# Side-chain replacements in a minibinder against a scallop sulfotransferase

A loop phenylalanine stands out in this site on sulfotransferase 1A3/1A4 from Pectinidae: two separate helices of an 89-residue minibinder meet at it. Nothing here was measured, and every structure and effect on binding is a model's prediction.

Target sequence: MDVIETVEIKDEFGNTIQYSLYKGHVFPPHVPTNARDLVTNTAQLKCRQEDVLLYTYPKSGTHWMYNILHMFLTGTMTYANPTYLEFNDIDMINTMPSPRLFTTHLEVDLFPDDIKNGKGIVVNIIRNPKDVAVSYYCFLSAMKSVGFTGDFSGFLHFFLKEEFFFGNWFTAIKHWIDIKKTYPKMKTITLYYEDLKRNTLSNLERVVEFLGVSRDEEFCRKVMAETDFTKMKKKHESKSCEHFKTVTKDGVLPVYRKGDVGDWKQWFTPEQNKHFDRVYKERLAGYNVDLVFE

Starting binder: DELNRAKIKQLLRWAQRLLEEMEEEDADQETIDEAKKLIEKLEKILDSGDITDDIVENNEYKLMFFRILISFYSGSNGIGAVFFLEAFF

Predicted starting complex, target first:
Amino acid sequence: MDVIETVEIKDEFGNTIQYSLYKGHVFPPHVPTNARDLVTNTAQLKCRQEDVLLYTYPKSGTHWMYNILHMFLTGTMTYANPTYLEFNDIDMINTMPSPRLFTTHLEVDLFPDDIKNGKGIVVNIIRNPKDVAVSYYCFLSAMKSVGFTGDFSGFLHFFLKEEFFFGNWFTAIKHWIDIKKTYPKMKTITLYYEDLKRNTLSNLERVVEFLGVSRDEEFCRKVMAETDFTKMKKKHESKSCEHFKTVTKDGVLPVYRKGDVGDWKQWFTPEQNKHFDRVYKERLAGYNVDLVFE
Amino acid sequence: DELNRAKIKQLLRWAQRLLEEMEEEDADQETIDEAKKLIEKLEKILDSGDITDDIVENNEYKLMFFRILISFYSGSNGIGAVFFLEAFF
């Protein structure tokens, strides 16, 4: 069906989420363009051989990995805000000089056709879904006047639904695990957030090799230092505070809230954890996914 | 440079679309007038010489505040506006 549908869901406590549904894909409402144009324009984006796409499920380390990639591609210790495919016009993207780095939360089926056919490369970072759920809740509930207004329990209920913004986490992971079957020409590397935290240098060296850039261990260690979580959080909060102090609940937008593995244990009740584990097992039945939660 | 000019052109297109949304959702006239002022400012910037990174950033924040205002006025929970924040941070 070529119709964009607006869907609103309420829970028993009056919490609501609203989203756009288009051809089975779920989008936040009020994106820069409508879902039809977003899907069409992204599919038709002319990609270049040297393009790098960072694919992440929301709250899986996007800004952290984006700046690592940015430093490797430019050879400089400079910072950049991610260029999202879903939040930028293709005319603007077409003016970017090579090598181009951009990111997306869009489902894999919505990637540019050129990427699906083997132009450029895709870097994916996967984070355990319990830490994702917590980070996502904190992000969507950070604003005073807009965003999600329920508590974590209410958010978790929506997070576990089949229809959720940019697709649900479980479907996204299964599609990625199946990527070589579905899009065999796509050139990909998979990183795990928890492994990147614990074995940073070796994972950066994997990324350097995959990118095909010439960066030695000394450069990788400089990137590690410049993208340290505490350093990046401090830089972001100084900037964010100036512009969003009055519109956020805590004076900052929590892009870099906590980088630890296992923070979800401070948020999940035993009952929530038992329910989550049951859904996890059911949804990933038939898939061998070994994630680190702590 | 040409990238910053392209970014201002993008902001102009977004502001024009935002104005259309404001008119469809019956936003108050003061908010509509402020959006029109932003559009005029962006047009003047495109006619100017150098477009600095600071010019781009300042106008990105202005557009973000209008997006937040529209979400509040429409009575929606405004989750789309929060996702839009990622484009700037």

That phenylalanine is target F87. Binder helix 1 runs past it along target D89, M92 and T95, helix 4 lies by target F244, and helix 5 reaches in among target Y136, F139 and F166. Each variant is compared with its parent, the best design so far.

## 1. R67Y and N77S

Could R67Y with N77S cost the binder some of its grip? No, the predicted grip tightens.

On helix 4, R67 only grazes target H30, whereas tyrosine lies against target V31 and P32 and hydrogen-bonds to the backbone of H30 and V31. On helix 5, serine gives up asparagine's bond to the target T16 backbone but keeps the backbone pairing with G147. The ring's new contacts are a plausible cause, though neither replacement is tested alone. Both carry forward.

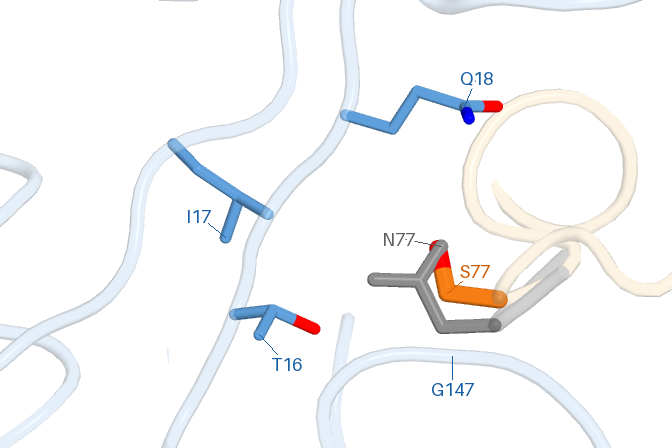
N77S, with the old side chain gray, the new one orange, and target T16, I17, Q18 and G147 blue. Here and below, any dashes link polar atoms that lie close in one sampled model; the text counts only contacts that most of the models share.

## 2. F65L and G78V

Does F65L with G78V sacrifice binding strength? Yes, modelled strength falls.

Leucine on helix 4 still meets target V247, and valine on helix 5 firms up glycine's faint contact with target V146. However, binder S77 loses its backbone bond to target G147, and binder R17 and Y67 lose contacts with target P32. A branched side chain may hold helix 5 off the loop, but the leucine could also contribute. The parent stays.

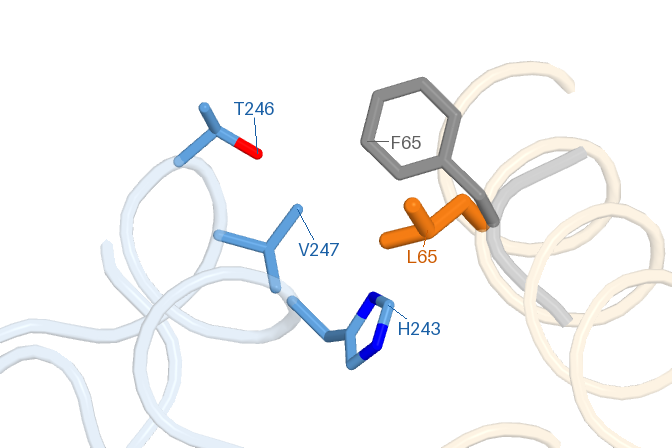
F65L with target H243, T246 and V247.

## 3. V82A and F83M

Does V82A with F83M favor binding or disfavor it? The prediction disfavors it.

Both sit in helix 5. Alanine scarcely reaches target F139 and L140, where valine rested. Methionine keeps target P28 and F166 and adds P58, but loses the ring's contacts with Y136, L140 and F165. Together they probably underfill this hydrophobic pocket, and neither is kept.

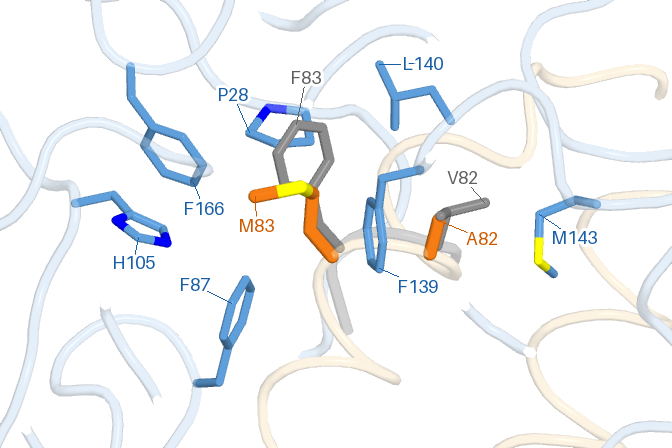
V82A and F83M among target P28, F87, H105, F139, L140, M143 and F166.

## 4. R13V

What's the binding verdict on R13V? Favorable: predicted binding is much stronger.

Arginine on helix 1 forms a salt bridge with target D89, which valine hardly reaches. The binder shifts: its R17 pairs with target D37, its L3 meets target T95, and its L63 replaces Y61 against target F244. Binder E57 also loses its bridge to target K239. Since valine touches so little, the gain seems indirect, as though removing arginine lets the binder settle better. This variant becomes the parent.

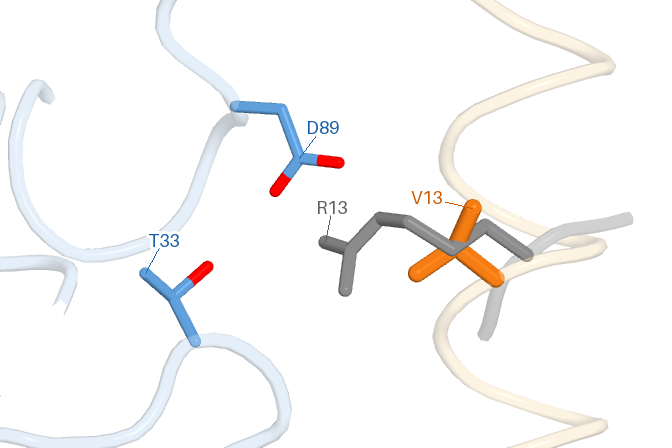
R13V beside target T33 and D89.

## 5. I68Y and F84Y

Do I68Y and F84Y make the binder stick better? No, computed binding worsens.

Position 68, on helix 4, has no consistent target contact with either side chain. Position 84, on helix 5, leans on target P32 with either ring. Binder Y73 gains a hydrogen bond to target H30, but binder R17 loses its bridge to target D37. Neither new hydroxyl finds a target partner, and the local contacts leave the loss unexplained. Both replacements are dropped.

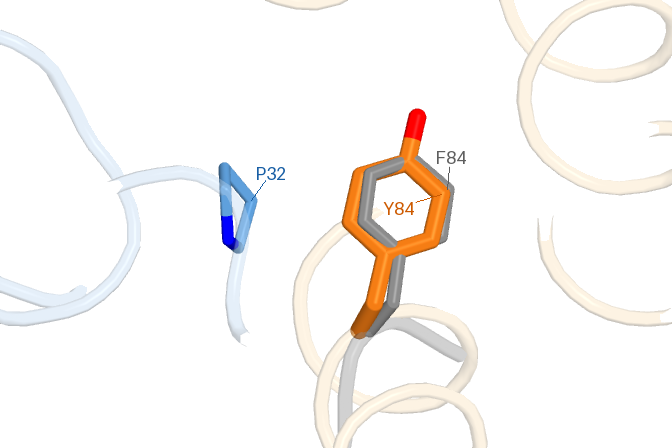
F84Y beside target P32.

## 6. W14H and I68Y

Is W14H with I68Y positive, negative or null for affinity? Strongly negative, by prediction.

On helix 1, histidine keeps tryptophan's contact with target P32 and its hydrogen bond to D89, but loses F87. In a shifted pose, binder Y68 now meets target M143, V146 and V247, while binder L3 leaves target M92 and T95. The smaller ring may anchor helix 1 less well, although the tyrosine could also drive the shift. The parent stands.

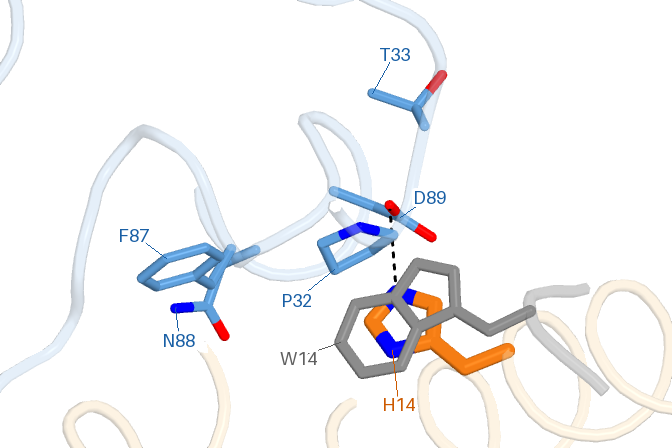
W14H with target P32, T33, F87, N88 and D89.

## 7. I68Y

Could I68Y alone cost the binder some grip? Yes, the modelled grip loosens.

Neither side chain holds a steady contact with the target, so the contacts offer no explanation. The result does show that variant 5's loss cannot simply be blamed on F84Y, and it suggests that W14H adds to the larger loss in variant 6. Isoleucine stays.

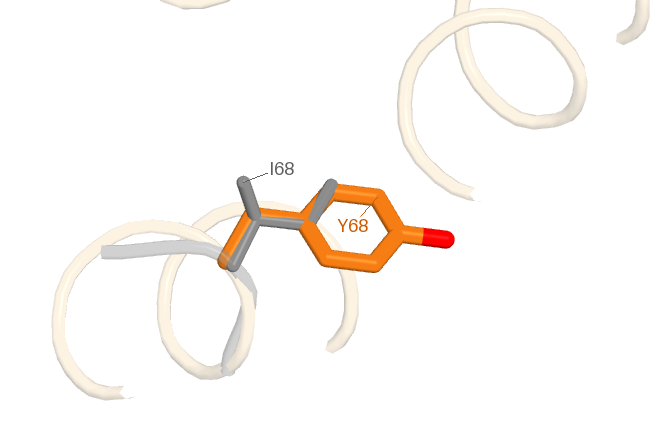
I68Y, with no target residue near enough to draw.

## 8. F72D

Does F72D sacrifice binding strength? Yes, a great deal of predicted strength is lost.

In the parent, this helix 4 phenylalanine has no stable target partner. Aspartate brushes target S145 and V146, the pose moves, and binder W14 loses both target F87 and D89. A charge with no complementary partner nearby may unsettle the arrangement, with effects reaching helix 1. The replacement is discarded.

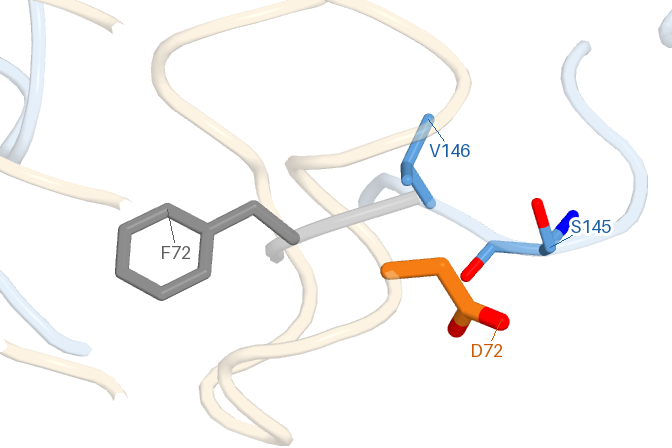
F72D near target S145 and V146, with the old binder laid onto the new pose.

## 9. G78T and F84Y

Does G78T with F84Y favor binding or disfavor it? It disfavors binding in the model.

Locally, both helix 5 residues gain. Threonine meets target V146, while tyrosine keeps target P32, adds F87 and hydrogen-bonds to the H30 backbone. Yet binder L3 loses target M92 and T95, and binder R17 trades target D37 for D89. The changes along helix 1 may outweigh the local gains. As in variant 2, a branched residue at position 78 accompanies a loss without being isolated. Neither replacement is kept.

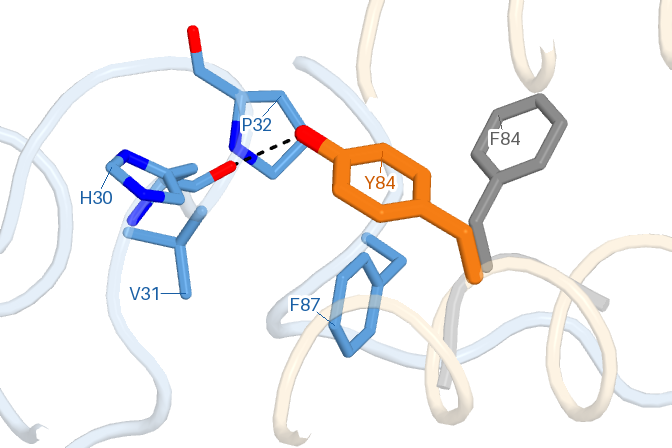
F84Y with target H30, V31, P32 and F87.

## 10. F88Q

What's the binding verdict on F88Q? Unfavorable: much weaker binding is expected.

At the end of helix 5, phenylalanine rests against target F87 and N88. Glutamine loses both and makes only a backbone hydrogen bond with target N81. Binder L63 and F66 also part from target F244. A flexible polar side chain apparently cannot stand in for the aromatic contact, so F88 remains.

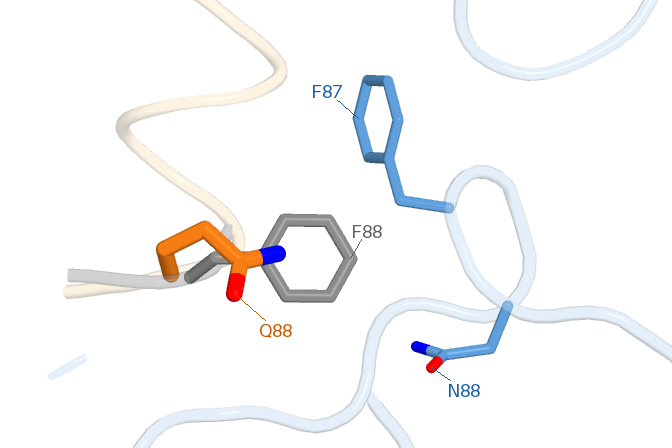
F88Q beside target F87 and N88.

## 11. F65W

Does F65W help the binder stick to the target? No, predicted binding is far worse.

In the current parent, F65 on helix 4 touches target P32. Tryptophan lies against target H243 and V247 instead, while binder W14 loses its bond to target D89 and binder R17 its bridge to target D37. The larger ring may seat helix 4 in a way that suits helix 1 poorly. The parent is retained.

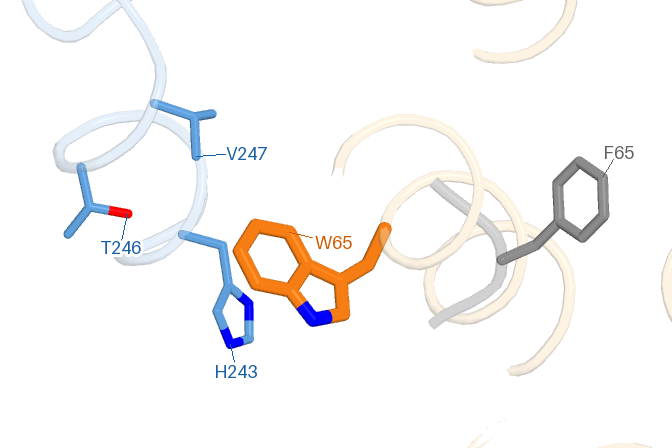
F65W near target H243, T246 and V247, with the old binder laid onto the new pose.

## 12. E2K

Does E2K rate as positive, negative or null for affinity? Null, most likely, as the prediction hardly moves.

Glutamate near the start of helix 1 contacts target T95, which lysine only skims. Neither forms a salt bridge with the target, which may be why reversing the charge matters little. The replacement is not carried forward.

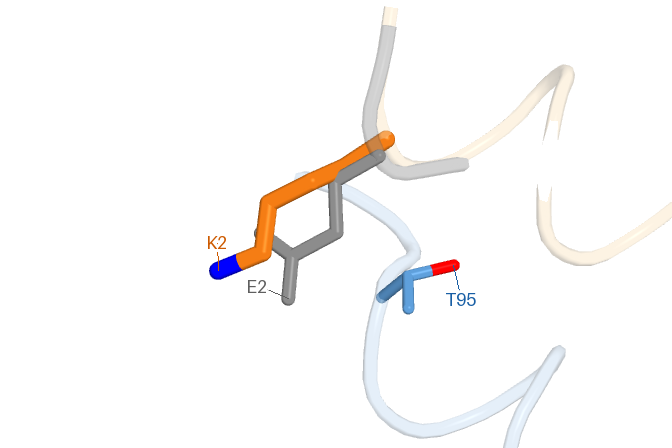
E2K beside target T95.

## 13. S77I and G80F

Could S77I with G80F cost the binder some grip? Yes, the computed grip loosens sharply.

On helix 5, isoleucine turns serine's light touch on target H30 into a fuller contact. Phenylalanine reaches target P28 and F87, but glycine's backbone bond to target P29 disappears and the pose shifts. Glycine probably permits a close approach that a ring obstructs, though the two effects cannot be separated. Both replacements are dropped.

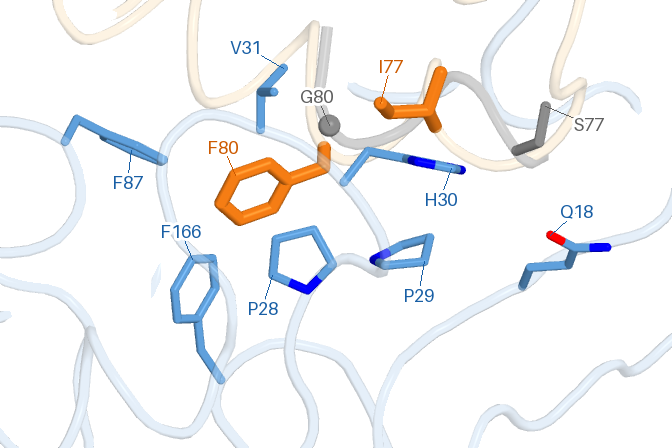
S77I and G80F among target Q18, P28, P29, H30, V31, F87 and F166.

## 14. E86D

Does E86D sacrifice binding strength? No, predicted strength is roughly preserved.

Glutamate on helix 5 hydrogen-bonds to target Y84 and H105, and has a backbone bond with H63. The shorter aspartate bonds to target H63 and Y84 and still touches F139. This polar patch seems to accept a carboxylate at either length. With no clear gain, the parent keeps E86.

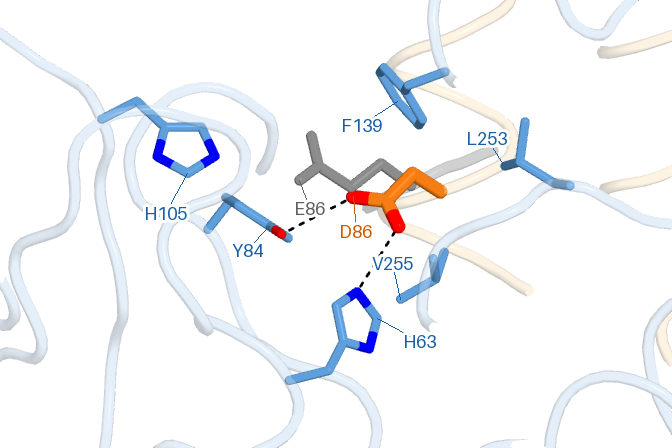
E86D among target H63, Y84, H105, F139, L253 and V255.

## 15. V13I and I79R

Does V13I with I79R favor binding or disfavor it? It heavily disfavors modelled binding.

At position 13 on helix 1, isoleucine grazes target D89 just as valine does. On helix 5, arginine keeps target G147 and gains a hydrogen bond to T16, but gives up isoleucine's contacts with P29 and F165. The pose shifts and several helix 1 contacts break. A long, charged side chain in a hydrophobic spot is the likelier cause, though it is not tested alone. Neither replacement is kept.

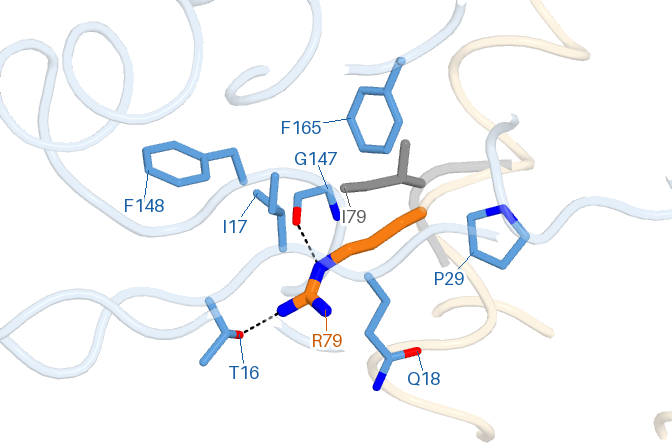
I79R among target T16, I17, Q18, P29, G147, F148 and F165.

## What this target wants

The best design is variant 4, which carries R13V, R67Y and N77S. It is predicted to bind far better than the start, and its interface is modelled with confidence.

Final binder: DELNRAKIKQLLVWAQRLLEEMEEEDADQETIDEAKKLIEKLEKILDSGDITDDIVENNEYKLMFFYILISFYSGSSGIGAVFFLEAFF

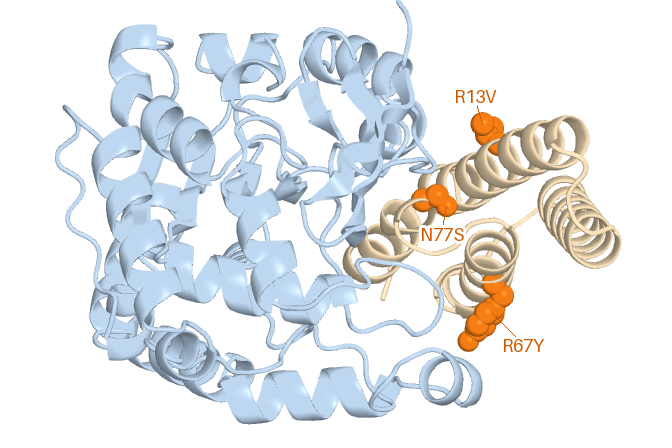
The final complex, with the target pale blue, the binder pale orange, and the side chains changed by R13V, R67Y and N77S as orange spheres.

The predictions favor a largely hydrophobic helix 5: binder I79 against target P29 and F165, binder V82 and F83 in the pocket around target F139 and L140, and an aromatic F88 against target F87. Either acid serves at binder position 86, beside target Y84.

On helix 1, they favor valine over arginine at position 13, in a pose where binder W14 spans target P32, F87 and D89, binder R17 pairs with target D37, and binder L3 meets target M92. Position 2 tolerates either charge. On helix 4, binder L63 and F66 cover target F244, and phenylalanine suits position 65. Binder Y67 ends up by target H243 and V247, away from its first partners.

The predictions argue against tryptophan at binder position 65, tyrosine at 68, aspartate at 72 and glutamine at 88. On the weaker evidence of paired replacements, they also discourage enlarging G78 or G80, shrinking W14, V82 or F83, and putting a charge at 79. Above all, they favor preserving the whole pose, since a new local contact often comes with losses along helix 1.